A tryptophan in a loop, right beside a proline, is the most distinctive residue of this site on a heme-binding protein from unclassified Gammaproteobacteria. The site also includes helical phenylalanines and several arginines and lysines. Every structure and outcome here is computed, with each mutation's effect inferred from a modelled interface and never measured.

Target sequence: MRNTWAFFLFFSLSGIALAIETPDYQIIDTLPDSVEVRKYAGATIASTTVASGIRESGNIGFRRLAGYIFGDNELNKKIKMTAPVMQQRKSEESYEVVFFLPRDLSAPPRPSNRDVLIKDINMEVAVLAYKGGWKVKTYEENLDTLKSRLADNEKWKISGDPIWARYDPPWMPSFLRSNEIMLPVVRR

Starting minibinder: QEDEDDEELIQELRQMLQMARAALNGRAQGDDDDDDDEDDRDAYEMIKFMERMLRKALRSARR

A model of the two together, with the target as the first chain:
């Protein structure tokens, strides 16, 4: 007598999916060469600004925001992690790092760390997706590509500093990591 | 309700750390690593940080 039922039941019980939440956005235009213009509105973010280079600020910012979602807040509340982590240049040596908070979090607790702020997000961005590792040169090459695709665009003008969105952890093999470069835009 | 949310988050963190260690050990065994050494260093530091967060969360749950 073979018991193939027990084998299937074990696999089914172990297969609870870990769904990583991402923020909602509206696609408001699609441009040639795979550039999307998105509107992000109605999401709440935890934000921190770090005076360091792009990699170090990303690492410091991540740790501050991870602290917040794992209980470094007025309620000691643990909050689900989402994707992506966004990082925006504020100056040559300063970056804002952002976590999106889950949409079902109705009242985000106050951060204990003074360097963490809770904000609502409202932006229109042109977006270029790419796969790969996090070498600064790769980031810069994709940023230059997006800038060149917008340079002569008749509808959209670059209006702000670049955003780097990273969807995967650093232990994911680099060729599998999903990344996006975003540039704030306004209509001409 | 809050105990159930904490337990779920702790389990997700454990699973993530287990997958992270397995992935990095596999890469460390290769002779020629095509990945950026800076990314691997950042991953190990992130794992250490998240392990500290897990230990802190477990201590809080006992209170």
């Amino acid at each position: 007598m073979r018991n193939t039922w027990a084998f299937f039941l074990f696999f089914s019980l172990s297969g609870i999916a870990l769904a990583i939440e991402t923020p909602d956005y509206q696609i408001i235009d699609t441009l040639p060469d795979s550039v999307e213009v998105r509107k992000y509105a109605g999401a709440t973010i935890a934000s921190t600004t770090v005076a360091s280079g792009i990699r170090e600020s990303g690492n410091i910012g991540f740790r501050r925001l991870a602290g917040y979602i794992f209980g470094d807040n007025e309620l000691n509340k643990k909050i689900k992690m989402t994707a992506p982590v966004m990082q925006q240049r504020k100056s040559e040596e300063s970056y804002e790092v952002v976590f999106f908070l889950p949409r079902d979090l109705s009242a985000p607790p106050r951060p204990s760390n003074r360097d963490v702020l809770i904000k609502d997000i409202n932006m229109e961005v042109a977006v270029l997706a790419y796969k790969g590792g996090w070498k600064v040169k790769t980031y810069e090459e994709n940023l230059d590509t997006l800038k060149s695709r917008l340079a002569d665009n008749e509808k959209w003008k670059i209006s702000g500093d670049p955003i780097w969105a990273r969807y995967d952890p650093p232990w994911m093999p680099s060729f599998l990591r999903s990344n996006e470069i975003m540039l704030p835009v306004v209509r001409r | 309700q809050e105990d159930e949310d904490d337990e779920e988050l702790i389990q997700e963190l454990r699973q993530m750390l287990q997958m992270a260690r397995a992935a990095l050990n596999g890469r460390a065994q290769g002779d020629d690593d095509d990945d950026d050494d800076e990314d691997d260093r950042d991953a190990y530091e992130m794992i250490k940080f998240m392990e500290r967060m897990l230990r802190k969360a477990l201590r809080s749950a006992r209170r």

The 63-residue binder begins with both helices against the target's Trp171. Helix 2 also lays hydrophobic side chains on the target's Phe62, Phe70 and Pro170, and pairs acidic ones with Arg55 and Arg177. This starting design is the first lead, and each new design is made from the current lead and compared with it.

Once F49Q+A57K is introduced, the predicted interaction weakens sharply, and no reliable pose remains. In helix 2, Phe49 rests on the target's Arg63 and Ala66, while Ala57 has no steady partner. Losing the hydrophobic ring may be the cost, though the added lysine could also matter. The lead stays.

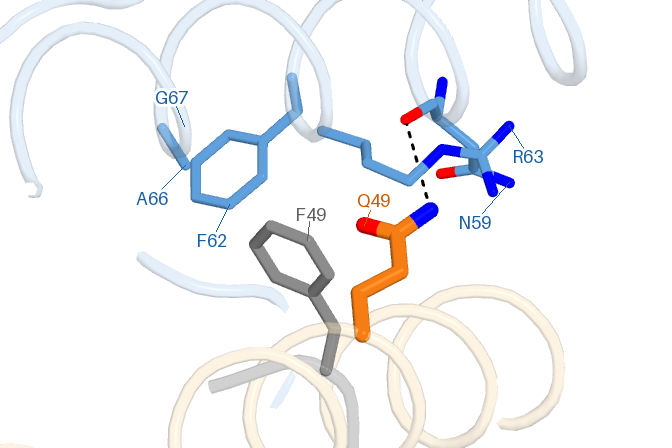
F49Q near the target's Phe62, Arg63 and Ala66, with the old side chain gray, the new one orange and target residues blue. Throughout, dashed lines are the polar contacts of just the one model drawn; the description keeps to bonds found in a majority of the models.

Introducing D5Q is predicted to raise binding. Asp5, early in helix 1, has no steady contact, and Gln5 only grazes the target's Lys78. The pose shifts: the binder's Leu9 leaves the target's Phe70 for Ile79 and Lys80, and its Asp36 hydrogen-bonds to Ser174. The benefit may come from this repositioning more than from the glutamine's own contact. This design becomes the current lead.

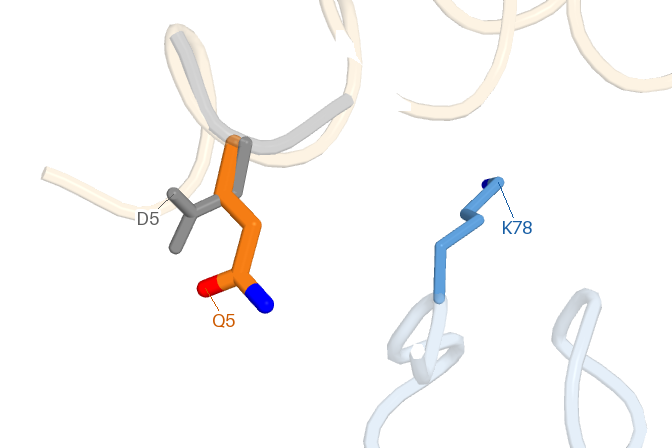
D5Q beside the target's Lys78.

According to the prediction, D6Q+A23M+A43W makes the binder much worse at holding the target, with no dependable pose. In the lead, Asp6 lies against the target's Lys78, Ala23 brushes Trp171 and Ala43 sits on Pro170. Larger side chains may crowd the proline-tryptophan loop, but a charge is lost at the same time. All are dropped.

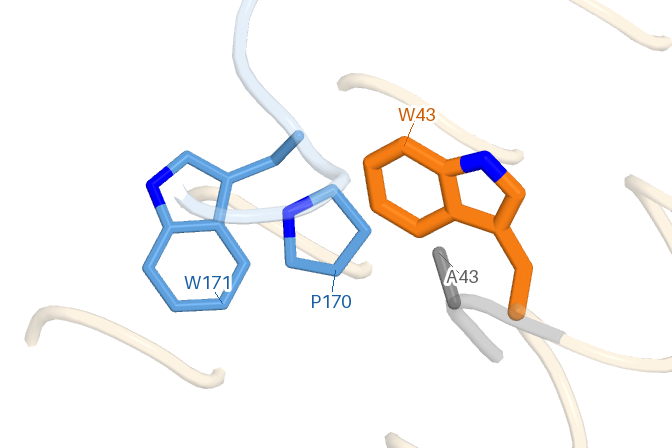
A43W by the target's Pro170 and Trp171.

With E2Q+L24M+A43Y, the modelled interaction is far weaker, and the binder finds no settled placement. Glu2 only skims the target's Lys77, and Leu24 leans on Trp171. A large aromatic again replaces Ala43 against the target's Pro170, which suggests limited room there without proving it. The lead is unchanged.

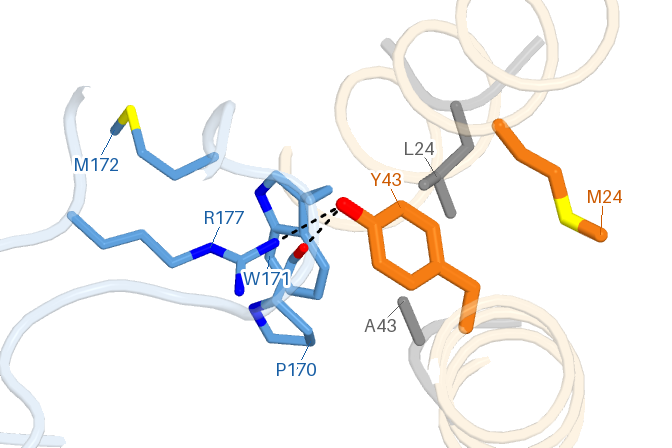
A43Y and L24M near the target's Pro170, Trp171 and Arg177.

Introducing E38A+E45Q is expected to lower binding. At position 38 in helix 2, alanine still touches the target's Arg55 but cannot keep the glutamate's salt bridge. Position 45 has no steady contact either way. The lost bridge is a likely cause, although both mutations remove negative charge near a basic surface. Neither is kept.

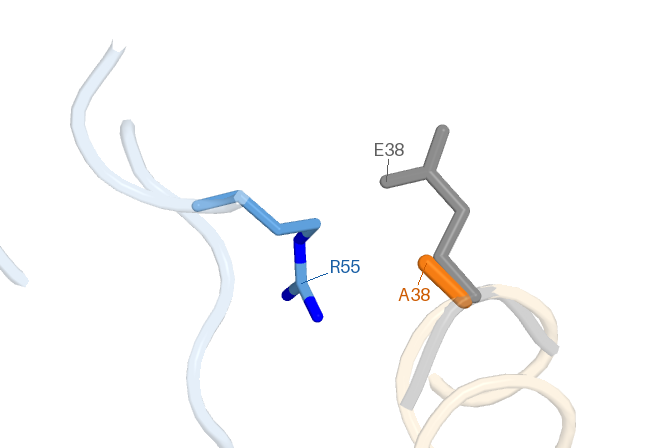
E38A beside the target's Arg55.

M50K leaves the binder far less able to hold the target in the prediction, and its pose becomes uncertain. Met50, in helix 2, lies against the target's Phe62. This single mutation probably forces a charge into a hydrophobic patch, where it would have to shed water without finding a partner. The lead keeps methionine.

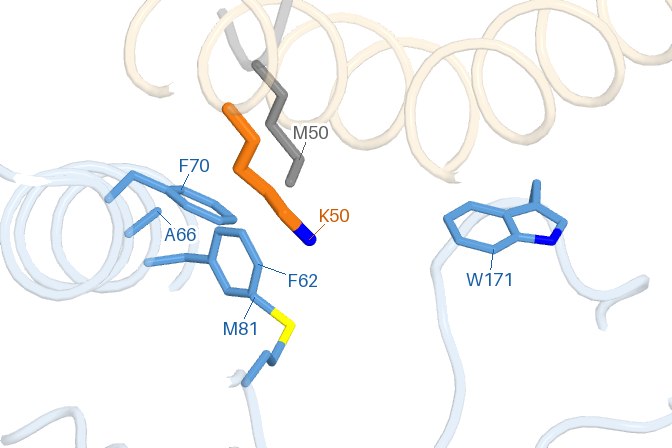
M50K among the target's Phe62, Phe70, Met81 and Trp171.

Once L24M+D35Q is introduced, the predicted interaction persists at about the same strength. Met24 covers the target's Trp171 as leucine does. In the binder's loop, Gln35 trades the aspartate's salt bridge with the target's Lys135 for a hydrogen bond to Arg177. The pose shifts, with gains and losses that seem to cancel. The mutations are not carried forward, but the tolerance of L24M casts more suspicion on the earlier A43Y.

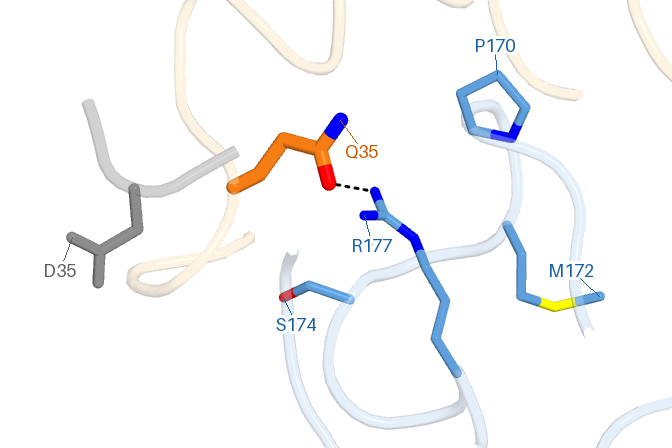
D35Q near the target's Ser174 and Arg177, with the old binder laid onto the new pose.

Introducing D36N+D40Y+M53F greatly lowers predicted binding and leaves no trustworthy pose. All sit in helix 2, where Asp36 hydrogen-bonds to the target's Ser174, Asp40 grazes Pro170, and Met53 lies on Ala66 and Phe70. Lost negative charge and added bulk are both plausible causes. The lead stands.

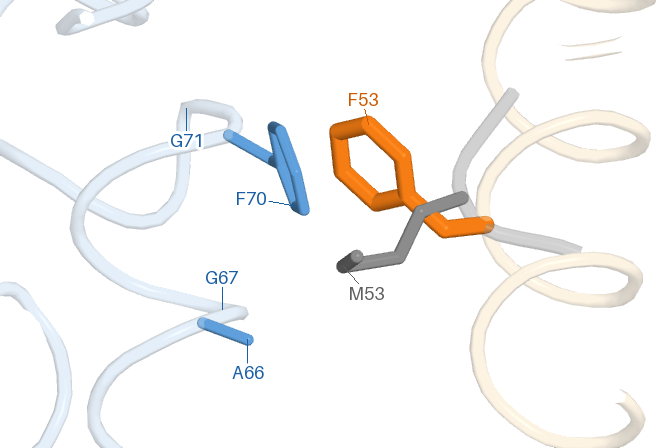
M53F by the target's Ala66, Gly67 and Phe70.

According to the prediction, Q5K+A20L+D39N makes the binder much poorer at holding the target, with no clear placement. Asp39 forms salt bridges with the target's Arg55 and Arg177, which neutral asparagine cannot do, and hydrogen-bonds to the Trp134 backbone. Lys5 also brings a like charge toward the target's Lys78, and Leu20 adds bulk where alanine meets Trp171. Any of these could contribute, and none is kept.

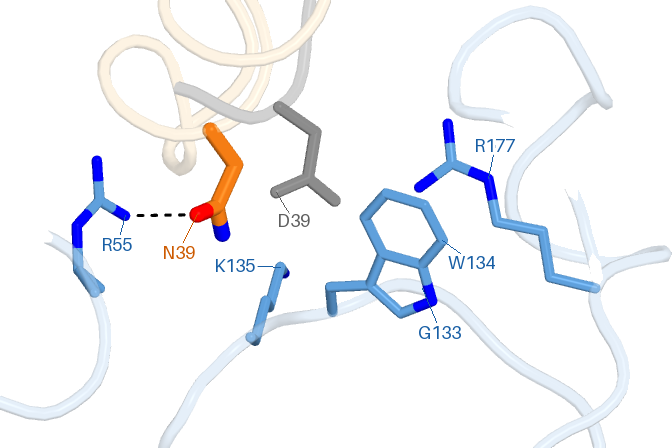
D39N near the target's Arg55, Trp134 and Arg177.

Once Q18R+M50F+M53H is introduced, the modelled interaction strengthens. Where Met50 meets only the target's Phe62, Phe50 also reaches Phe70, Met81, Pro170 and Trp171 in a shifted pose. His53 keeps the methionine's contact with the target's Phe70 but not Ala66, and position 18 has no steady contact before or after. A ring filling the hydrophobic patch is the likeliest explanation, though it is not tested alone. This design becomes the current lead.

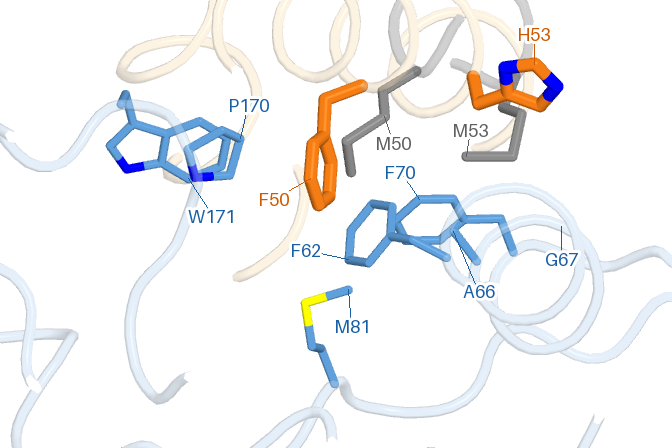
M50F and M53H by the target's Phe62, Phe70, Met81 and Trp171.

Introducing E12Y+D40T+F50K is expected to lower binding steeply, and the binder adopts a different pose. Lys50 keeps only the target's Phe70 from the phenylalanine's broad contact. Position 12 moves from the edge of the target's Lys80 to its Leu18, and position 40 trades a hydrogen bond with Ser174 for contacts with the Pro170 backbone and Trp171. The result fits the earlier loss with lysine alone at position 50. The lead stays.

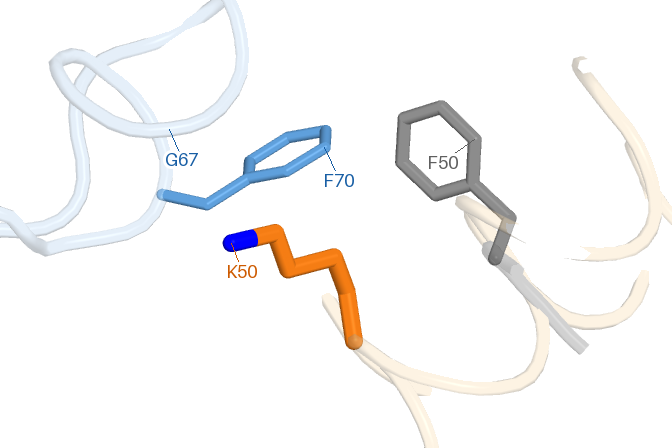
F50K near the target's Gly67 and Phe70, with the old binder laid onto the new pose.

According to the prediction, E2Q+G26M makes the binder better at holding the target. Unlike the glutamate it replaces, Gln2 lightly touches the target's Leu75, Asn76 and Lys78. As the pose shifts, the binder's Gln5 hydrogen-bonds to the backbone of that lysine and its Asp6 forms a salt bridge with the side chain. Position 26 still has no steady contact, but methionine may stabilize helix 1 better than glycine. Both mutations enter the current lead.

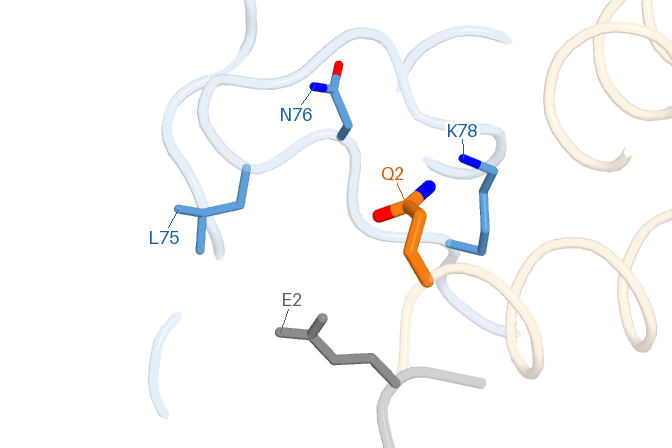
E2Q beside the target's Leu75, Asn76 and Lys78, with the old binder laid onto the new pose.

With D42E+F50Y, the predicted interaction weakens greatly. Glu42 keeps the aspartate's salt bridge to the target's Arg55, but rests on Asn59 instead of hydrogen-bonding to it. Tyr50 keeps the target's Phe70 and Trp171 and loses Phe62, and the binder's Gln5 loses its backbone hydrogen bond. The hydroxyl may suit the hydrophobic patch poorly, though this design cannot separate the mutations. It is set aside.

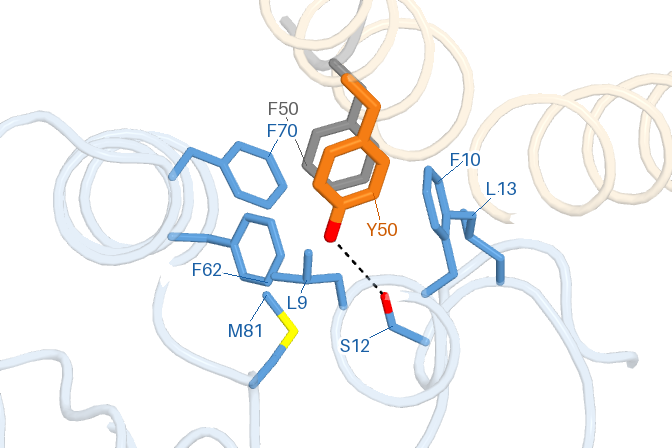
F50Y near the target's Phe62, Phe70 and Met81.

Introducing Q5F+D6M cuts predicted binding sharply, and no reliable pose emerges. Gln5 and Asp6 hold the target's Lys78 by a backbone hydrogen bond and a salt bridge. Hydrophobic side chains can supply neither, which probably loosens the start of helix 1. The polar pair stays.

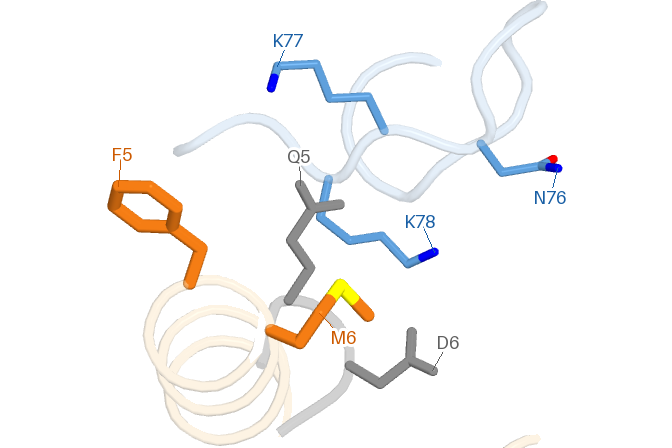
Q5F and D6M by the target's Asn76, Lys77 and Lys78, with the variant laid onto the earlier design's pose.

In the prediction, A20M+D36Q makes the binder far worse at holding the target. Met20 still meets the target's Trp171, and position 36 has no steady partner in either design. However, the binder's Leu24 comes off Trp171, its Ala43 leaves Pro170, and its Arg27 loses a hydrogen bond to the Met172 backbone. The longer side chain at position 20 may push the loop away. Neither mutation is kept.

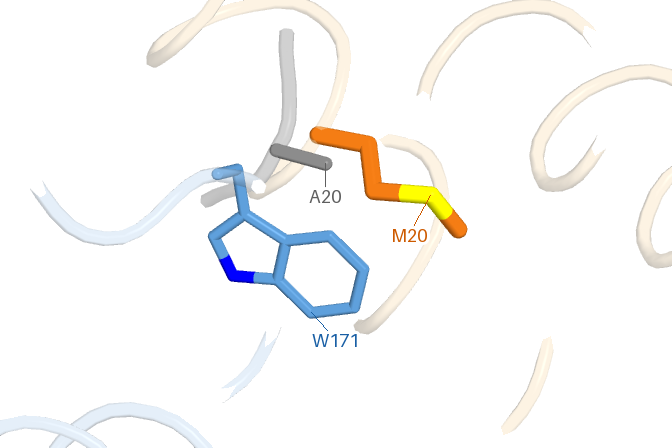
A20M against the target's Trp171.

Once D42E+A43I is introduced, the computed interaction strengthens. Glu42 keeps the salt bridge to the target's Arg55 and, in place of a hydrogen bond to Asn59, lies against Asn59 and Pro170. Ile43 keeps the alanine's contact with Pro170 but not Trp171. The binder's Glu45 now hydrogen-bonds to the target's Asn59 and pairs with Arg63, perhaps offsetting the backbone bonds that the binder's Arg27 loses. Since D42E is tolerated here, F50Y looks the likelier cause of the earlier drop. This design becomes the current lead.

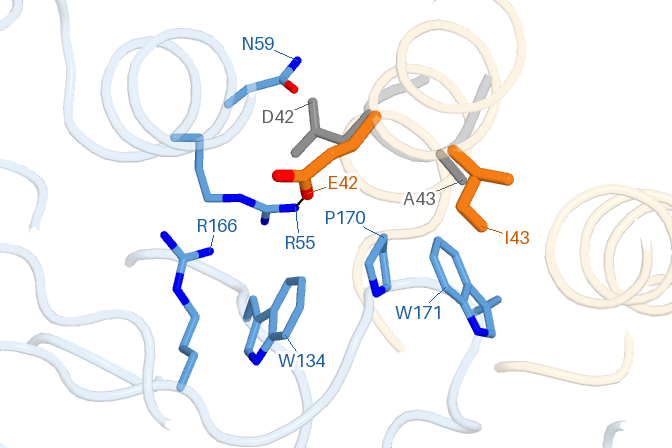
D42E and A43I near the target's Arg55, Asn59, Pro170 and Trp171.

Introducing R18S+E42D+F49L is predicted to leave binding about intact. Asp42 keeps the target's Arg55 and Pro170 and restores the hydrogen bond to Asn59. Leu49 lies on the target's Phe62 and Arg63, giving up the phenylalanine's contacts with Ala66 and Phe70, while position 18 still has no steady partner. The binder's Glu45 loses its contacts as its Glu38 regains a salt bridge with Arg55, so the changes may balance. The lead is unchanged.

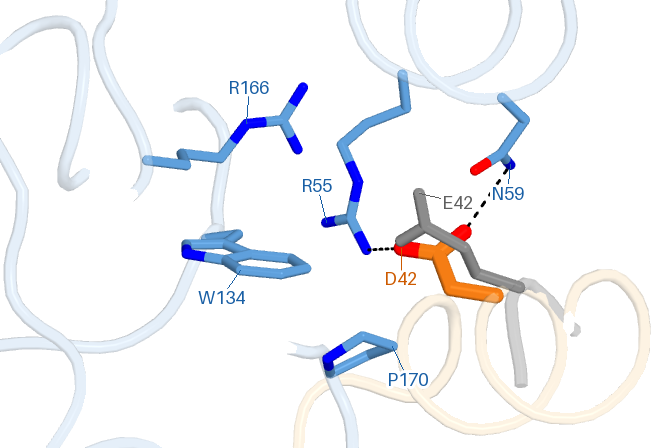
E42D near the target's Arg55, Asn59 and Pro170.

The best design overall carries E2Q+D5Q+Q18R+G26M+D42E+A43I+M50F+M53H. Its interface is confidently modelled, and it is predicted to bind far better than the starting design.

Final sequence: QQDEQDEELIQELRQMLRMARAALNMRAQGDDDDDDDEDDREIYEMIKFFERHLRKALRSARR

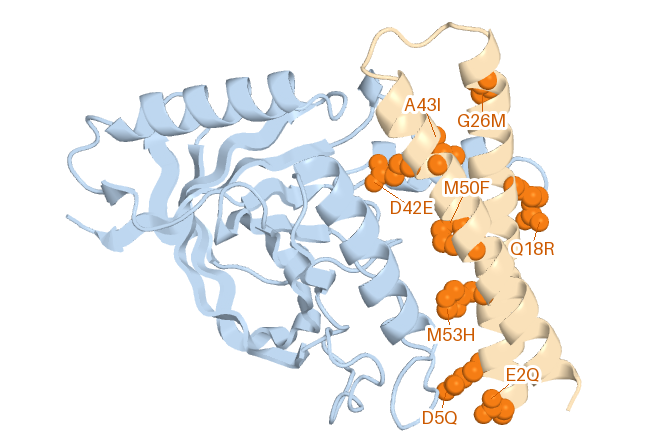
The final complex, with the target pale blue, the binder pale orange and the side chains that differ from the start as orange spheres.

The predictions favor a hydrophobic center with polar and acidic edges. At the center, the binder's Met46 and Phe50 cover the target's aromatic patch of Phe62, Phe70 and Trp171. Leu9, Leu13, Phe49 and His53 add to the contact with Phe70, and leucine seems acceptable at position 49. Helix 1 meets the target's Trp171 with Met16, Met19 and small alanines at 20 and 23, while Ile43 in helix 2 sits on Pro170.

At the edges, the predictions favor acids at binder positions 38, 39, 42 and 45, facing the target's Arg55, Arg177 and Arg63, with either aspartate or glutamate at 42. They also favor Gln5 and Asp6 against the target's Lys78. The clearest thing to avoid is lysine at position 50. On less direct evidence, from combined mutations, the predictions also disfavor tyrosine at 50, large aromatics at 43, bulk at 20, glutamine at 49, hydrophobic residues at 5 and 6, and neutralizing the acids that face the target's arginines.